Side-chain replacements in a minibinder against a Pectobacterium phage NinX family protein

Target, a NinX family phage protein from Pectobacterium: MKVKTSELRGDALDWATAKAEGLRLAIIDSEAMNITADGRVFHHVRFTEYWDICGPLIEKYWVDLFQEGTDDNFIWYAKTPHLMGESECGETPQIAICRAVVASLLGDEIELPEGLANGLD

Starting minibinder: SEPVKAAKEILRKAMKDPEALEKFRDRVRDIIENYDEDDEEAQAEMMEILAELGKLLGIEFEPLDKDDPDYAKIAKAAYKFFKMPLQ

Predicted structure:
């Protein structure tokens, strides 16, 4: 299923970010799981939920993180040098960062496993 | 825009092709070490490198005119991409 990177959220965005980062992935009981190099299985990496997981992406990809809008209604934006001045946006900084990383490495559209389709808007 | 999309695709493919990037290593290093990203010659050289890299990767990219609104944006982004330690 092809999905626009700018529309990814939740588990789908977490999965796409893990894929961009080169983590091995499996779908187990309709959940994305990460697999270590030695074959151990652990819960999916929640790039969009935890700063200690998302934050290292900022330095790795030279993410420029900013926000725009009014005091009551602003959106987070993130871009990398790969995006040639274009940015991704999100309602949280983590969503914007992850979308920017996915767009940089996987492009503006990605192939999403069927088990993750419920993580879309 | 069309030039922005082509430039993004060139860099995405180049990240997966170390041999292609290696052909430009000395030119890139010379630019990064001697010029700032705002320098007119550095920006012109970045446009040429993108076009040559695109040709190697099968992606058509014509260097932009200096008056194009995307010129500085693309050139500065390419400069930063080549400066990043990830390469």
């Amino acid at each position: 299923m092809k999905v626009k990177t700018s529309e990814l959220r939740g588990d789908a965005l977490d999965w796409a970010t893990a894929k961009a980062e080169g983590l091995r992935l499996a779908i187990i009981d309709s959940e994305a799981m990460n697999i270590t190099a030695d074959g151990r299985v652990f819960h999916h990496v929640r790039f969009t939920e935890y700063w200690d997981i998302c934050g290292p992406l900022i330095e790795k990809y030279w993410v420029d993180l900013f926000q725009e809008g009014t005091d009551d209604n602003f959106i987070w934006y993130a871009k990398t040098p790969h995006l040639m001045g274009e940015s991704e946006c999100g309602e949280t900084p983590q969503i914007a960062i992850c979308r920017a990383v996915v767009a940089s490495l996987l492009g503006d559209e990605i192939e999403l496993p069927e088990g993750l389709a419920n993580g879309l808007d | 825009s069309e030039p922005v999309k082509a430039a993004k695709e060139i860099l995405r493919k180049a990240m997966k092709d170390p041999e292609a990037l290696e052909k430009f290593r000395d030119r890139v290093r010379d630019i990064i070490e001697n010029y700032d990203e705002d320098d007119e010659e550095a920006q012109a050289e970045m446009m040429e490198i993108l076009a040559e890299l695109g040709k190697l990767l099968g992606i058509e990219f014509e260097p932009l005119d200096k008056d194009d609104p995307d010129y500085a944006k693309i050139a500065k982004a390419a400069y930063k991409f080549f400066k990043m330690p990830l390469q």

All structures and changes in binding described here were predicted by computation, and none was confirmed by measurement.

1. The model suggested that L11M greatly hindered recognition of the target. Binder Leu11, in helix 1, had rested against target Met84, but with methionine there the complex could not be placed reliably. Both residues are hydrophobic, so the longer reach of methionine may have been a poor fit for the space. The starting sequence remained the working design.

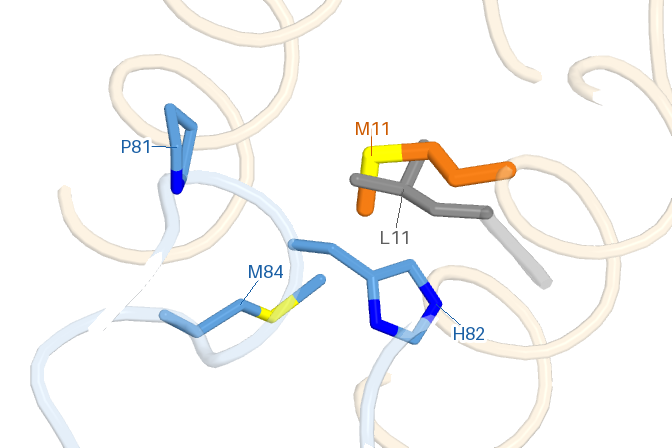
L11M near target Pro81, His82 and Met84, with the old side chain in gray, the new one in orange and the target's residues in blue. In every panel, a dashed line is a polar contact in that particular model; the text goes by what most predictions agree on, which may be fewer bonds.

2. For F81Q, the computed verdict was a loss. Binder Phe81, in helix 4, had packed against target His82, whereas glutamine only grazed Pro81 and His82. Helix 1 also lost its contacts with target Glu86 (from Val4) and Leu106 (from Arg12), along with the salt bridge from Lys8 to target Asp108. A flexible amide probably could not supply the broad face of an aromatic ring, and the replacement was dropped.

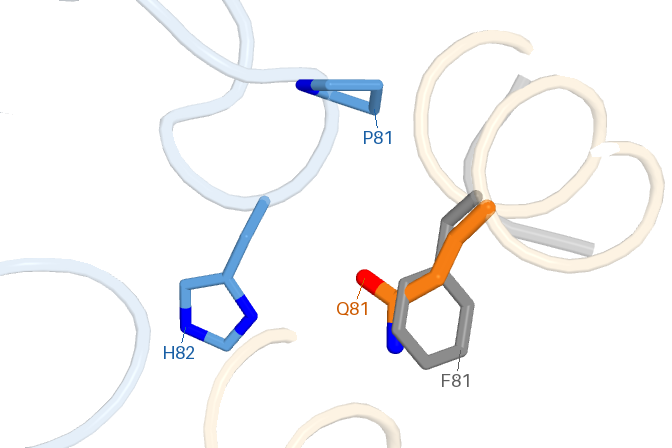
F81Q beside target Pro81 and His82.

3. V4K left predicted affinity lower than before and was not kept. Like the valine it replaced in helix 1, lysine lay against target Glu86, but it formed no salt bridge despite the opposite charges. In helix 4, binder Lys73 lost touch with target Met84 and Gly85, which may have contributed to the decline.

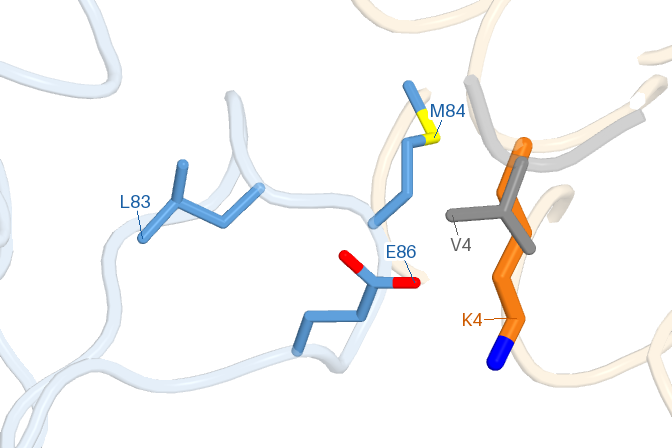
V4K with target Leu83, Met84 and Glu86.

4. What K55D produced in the model was essentially unaltered binding. Neither lysine nor aspartate at this helix 3 position made lasting contact with the target, which probably explains why even a charge reversal mattered so little. The working design retained Lys55.

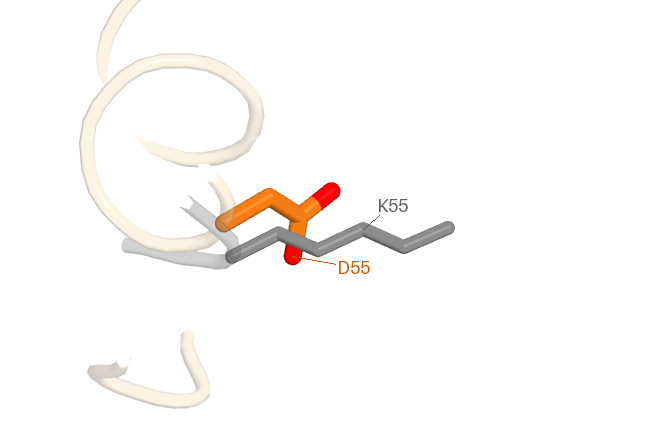
K55D, with no target residue near enough to be drawn.

5. According to the model, K80T severely impaired recognition. Binder Lys80, in helix 4, had lain against target Trp62 and Pro81; the threonine candidate gave no dependable complex and was discarded. The methylene chain of lysine can serve as a hydrophobic surface against such rings. Threonine, being short and β-branched, probably could not reach as far, and it is also less suited to a helix.

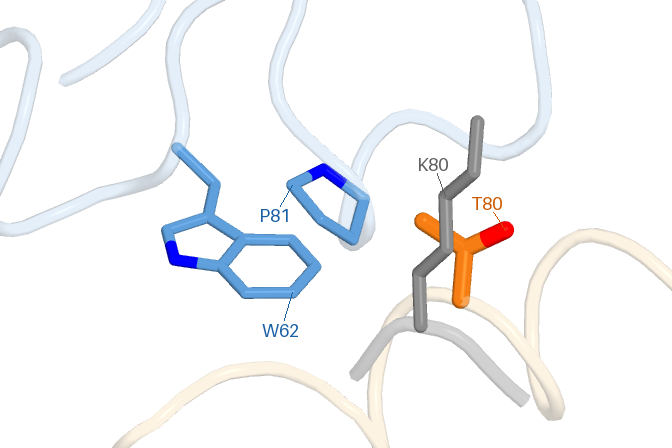
K80T next to target Trp62 and Pro81.

6. The predicted verdict on P85S was a heavy loss. Binder Pro85, in the loop after helix 4, had packed against target Trp62, and with serine the model found no convincing bound arrangement. Proline both restrains the backbone and offers a nonpolar ring to an aromatic partner, and the loss of either property could have been responsible. Pro85 stayed.

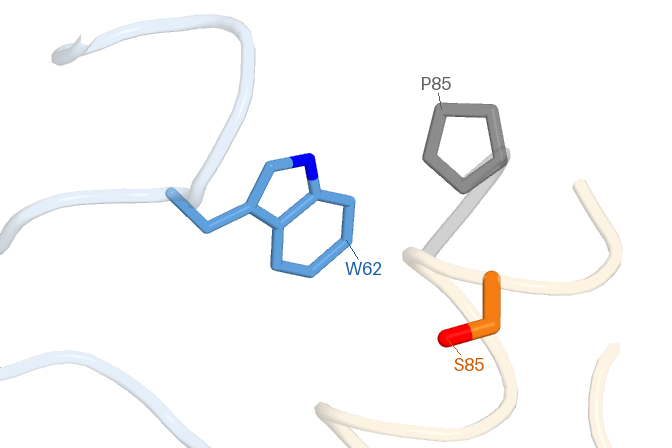
P85S alongside target Trp62.

7. The model suggested that F81W left affinity higher than before. Where phenylalanine had packed against target His82 alone, tryptophan covered both Pro81 and His82 and formed a hydrogen bond to the histidine, although the binder's own Met84 lost its contact with that residue. Taken with the glutamine result, this suggested that the site rewarded a large aromatic surface, with the indole NH offering a polar interaction as well. This candidate became the working design.

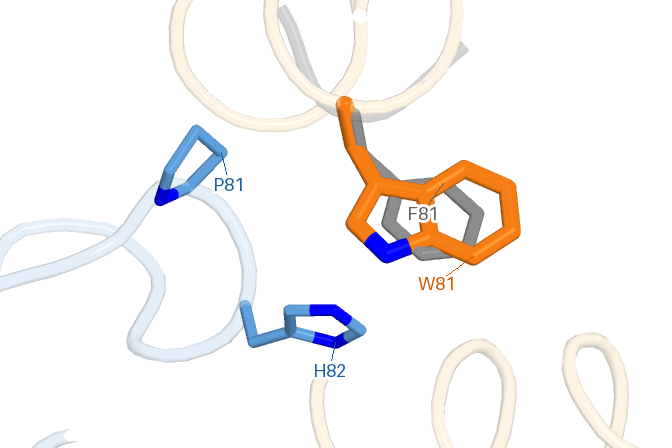
F81W beside target Pro81 and His82.

8. What A78R produced was much weaker predicted binding. Binder Ala78, in helix 4, had only brushed target Met84, and the arginine candidate could not be positioned with confidence. A long, charged side chain may have crowded the interface or the binder's own fold, so the light contact made by alanine did not necessarily signal room to spare. The replacement was set aside.

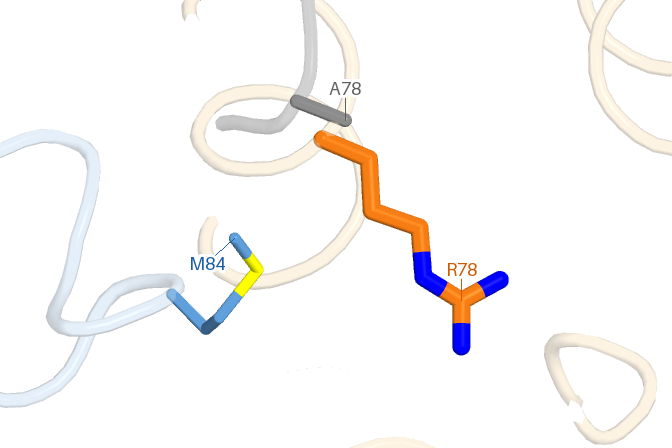
A78R near target Met84, with the variant laid onto the earlier design's pose.

9. In the model, A77N enhanced recognition of the target. Alanine at this helix 4 position had touched target Met84; asparagine kept that contact and extended to target Pro81, while binder Trp81 ceased to pack against the same proline. No new hydrogen bond appeared, so the benefit may have come from a modestly larger side chain filling the space more closely. The working design now carried F81W+A77N.

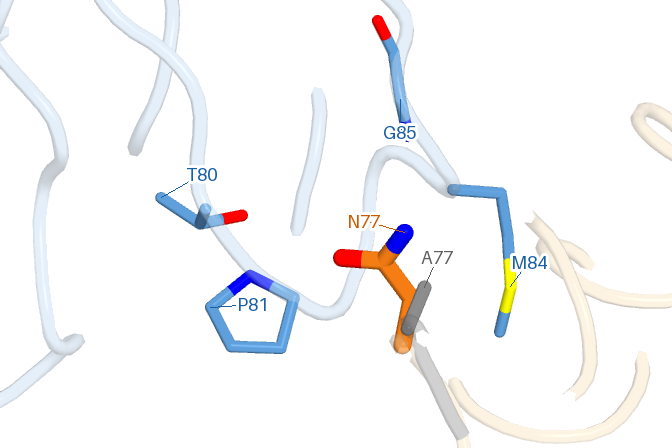
A77N among target Thr80, Pro81, Met84 and Gly85.

10. P85V was evaluated, and the computed verdict was a loss. Unlike proline, valine in the binder's terminal loop held no steady contact with target Trp62 or any other target residue. Binder Lys80 also parted from Trp62, Asn77 from target Pro81, and Val4 from target Glu86. Since both a polar and a hydrophobic substitute had fared worse, the shape and rigidity of proline seemed to be what mattered, and it was retained.

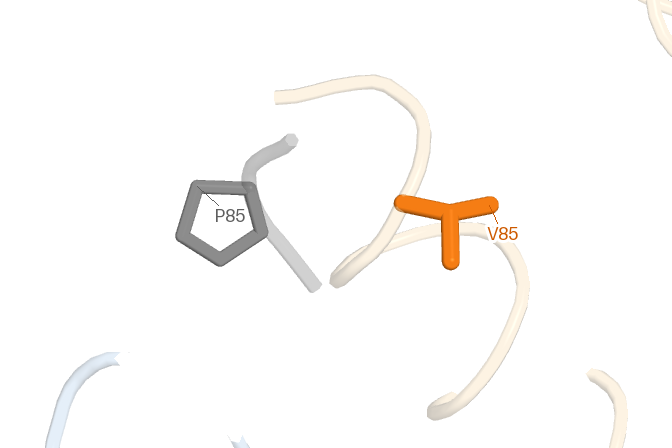
P85V, with the old binder laid onto the new pose and no target residue close enough to be drawn.

11. I74L left modelled affinity about where it was. Binder Ile74, in helix 4, had packed against target Met84, which leucine barely reached. The position apparently tolerated a different branching pattern at the same size and hydrophobicity, even with a looser contact. The working design was unchanged.

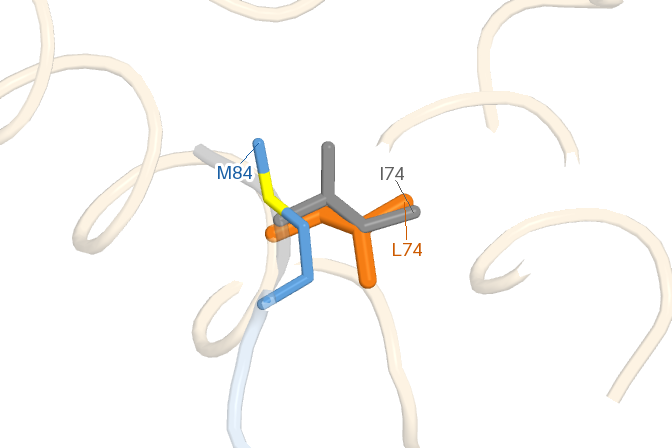
I74L next to target Met84.

12. What K73R yielded was much the same predicted binding. Arginine lay against target Met84 and Gly85 as lysine had, in keeping with an exchange of long, basic side chains in helix 4. In helix 1, binder Lys8 gained packing and a backbone hydrogen bond with target His82, while Met15 lost contact with it. These shifts may have offset one another, and the replacement was not adopted.

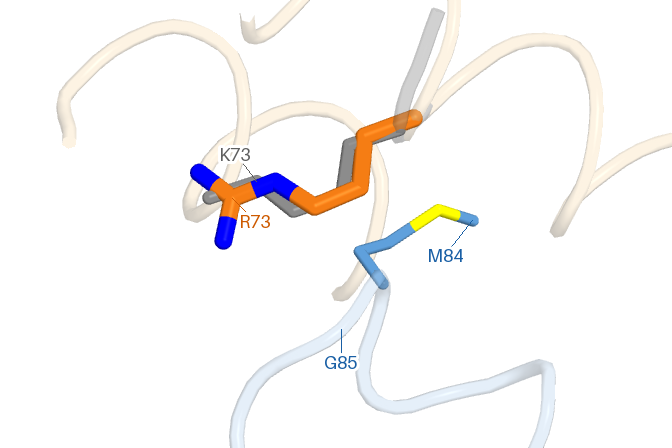
K73R with target Met84 and Gly85.

13. The model indicated that L11A improved recognition. Leucine in helix 1 had packed against target Met84, whereas alanine touched His82 and Met84 only lightly, and the binder's Met84 regained its contact with target His82. Together with the methionine result, this suggested that bulk at position 11 got in the way and that a small residue let neighboring side chains settle against the target. The replacement joined F81W+A77N in the working design.

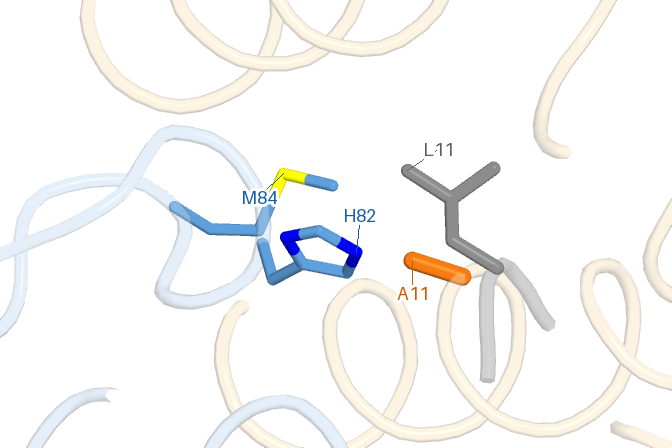
L11A near target His82 and Met84.

14. For E48G, the predicted verdict was neutral. Neither glutamate nor glycine at this helix 3 position engaged the target steadily. The hydrogen bond from binder Trp81 to target His82 disappeared, a change the local contacts did not explain, and its absence hinted that this bond was not the whole of tryptophan's advantage. Glu48 was kept.

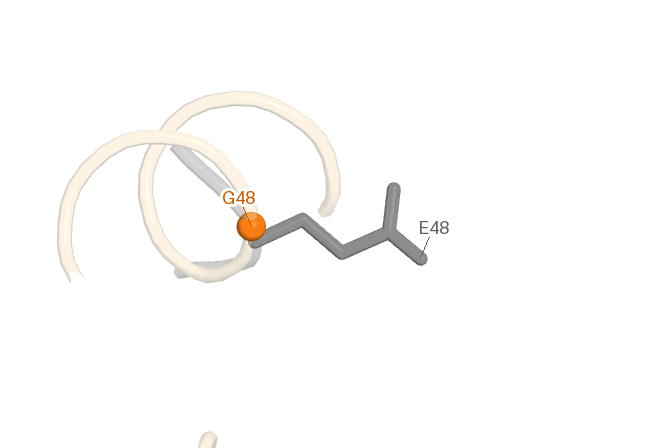
E48G, with no target residue within drawing range.

15. A44K left computed affinity roughly where it had been. Alanine and lysine alike made no persistent target contact from this part of helix 3, so the added length and charge presumably had little to act on. The working design stayed as it was.

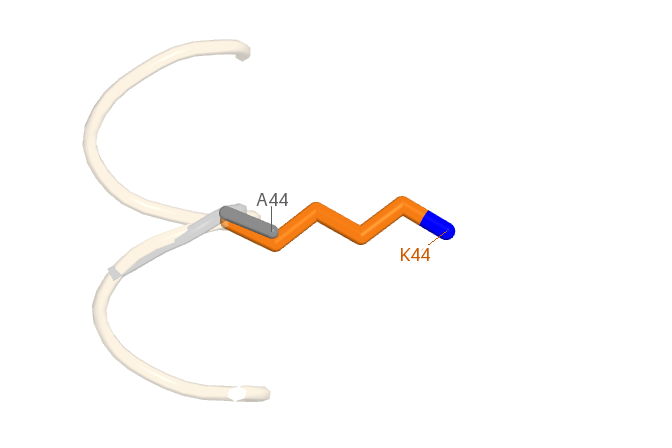
A44K, with no target residue close enough to be shown.

16. What M15Y produced in the model was far weaker binding. Binder Met15, in helix 1, had packed against target His82 and Leu105, but no trustworthy complex emerged with tyrosine. A flexible methionine could plausibly adapt to both neighbors where a rigid phenol ring could not. The candidate was discarded.

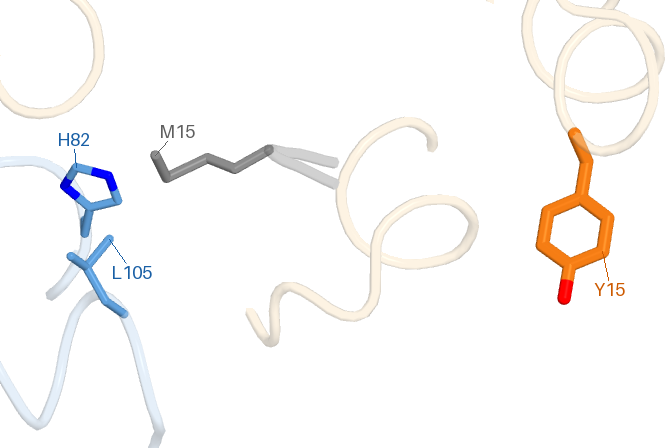
M15Y with target His82 and Leu105, the variant laid onto the earlier design's pose.

The best design overall was candidate 13, carrying L11A+A77N+F81W. Its predicted binding was far better than that of the starting design, and its interface was modelled with confidence.

Final minibinder: SEPVKAAKEIARKAMKDPEALEKFRDRVRDIIENYDEDDEEAQAEMMEILAELGKLLGIEFEPLDKDDPDYAKIAKNAYKWFKMPLQ

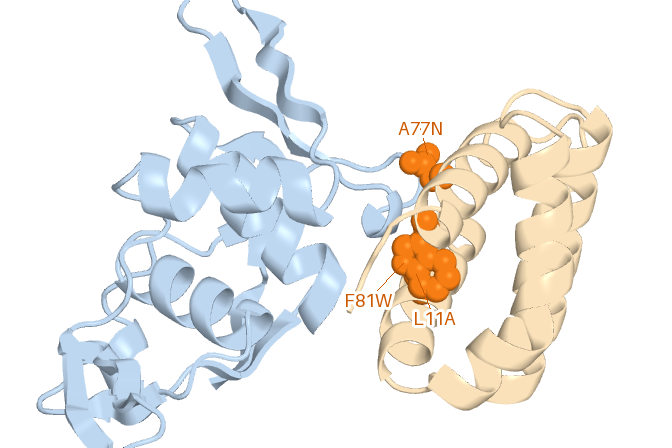
The whole final complex, with the target in pale blue, the binder in pale orange and the side chains that differ from the start as orange spheres.

The predictions favored a binder that surrounded target Pro81, His82 and Met84 with helices 1 and 4, and covered target Trp62 with the end of helix 4 and the following loop. On helix 4, they favored tryptophan at position 81 against target Pro81 and His82, asparagine at 77 against target Pro81 and Met84, and the long chain of lysine at 80 against target Trp62 and Pro81. Position 74 accepted isoleucine or leucine, position 73 lysine or arginine, and the loop preferred proline at 85. On helix 1, the preferences were valine at 4, a small residue at 11 and flexible methionine at 15.

Other binder residues contributed contacts but were never varied. Ala7 touched target Met84, Lys8 formed salt bridges with target Glu86 and Asp108, and Arg12 lay against target Leu105 and Leu106. Lys83 met target Trp62, and the binder's Met84 spanned target Tyr61, Trp62, Pro81 and His82.

The predictions disfavored longer or bulkier side chains at binder positions 11, 15 and 78, lysine at 4, a short side chain at 80, loss of the aromatic ring at 81, and serine or valine at 85. The helix 3 replacements at 44, 48 and 55 made little difference. Overall, the modelled target appeared to reward a close fit of shapes more than added charge or size alone.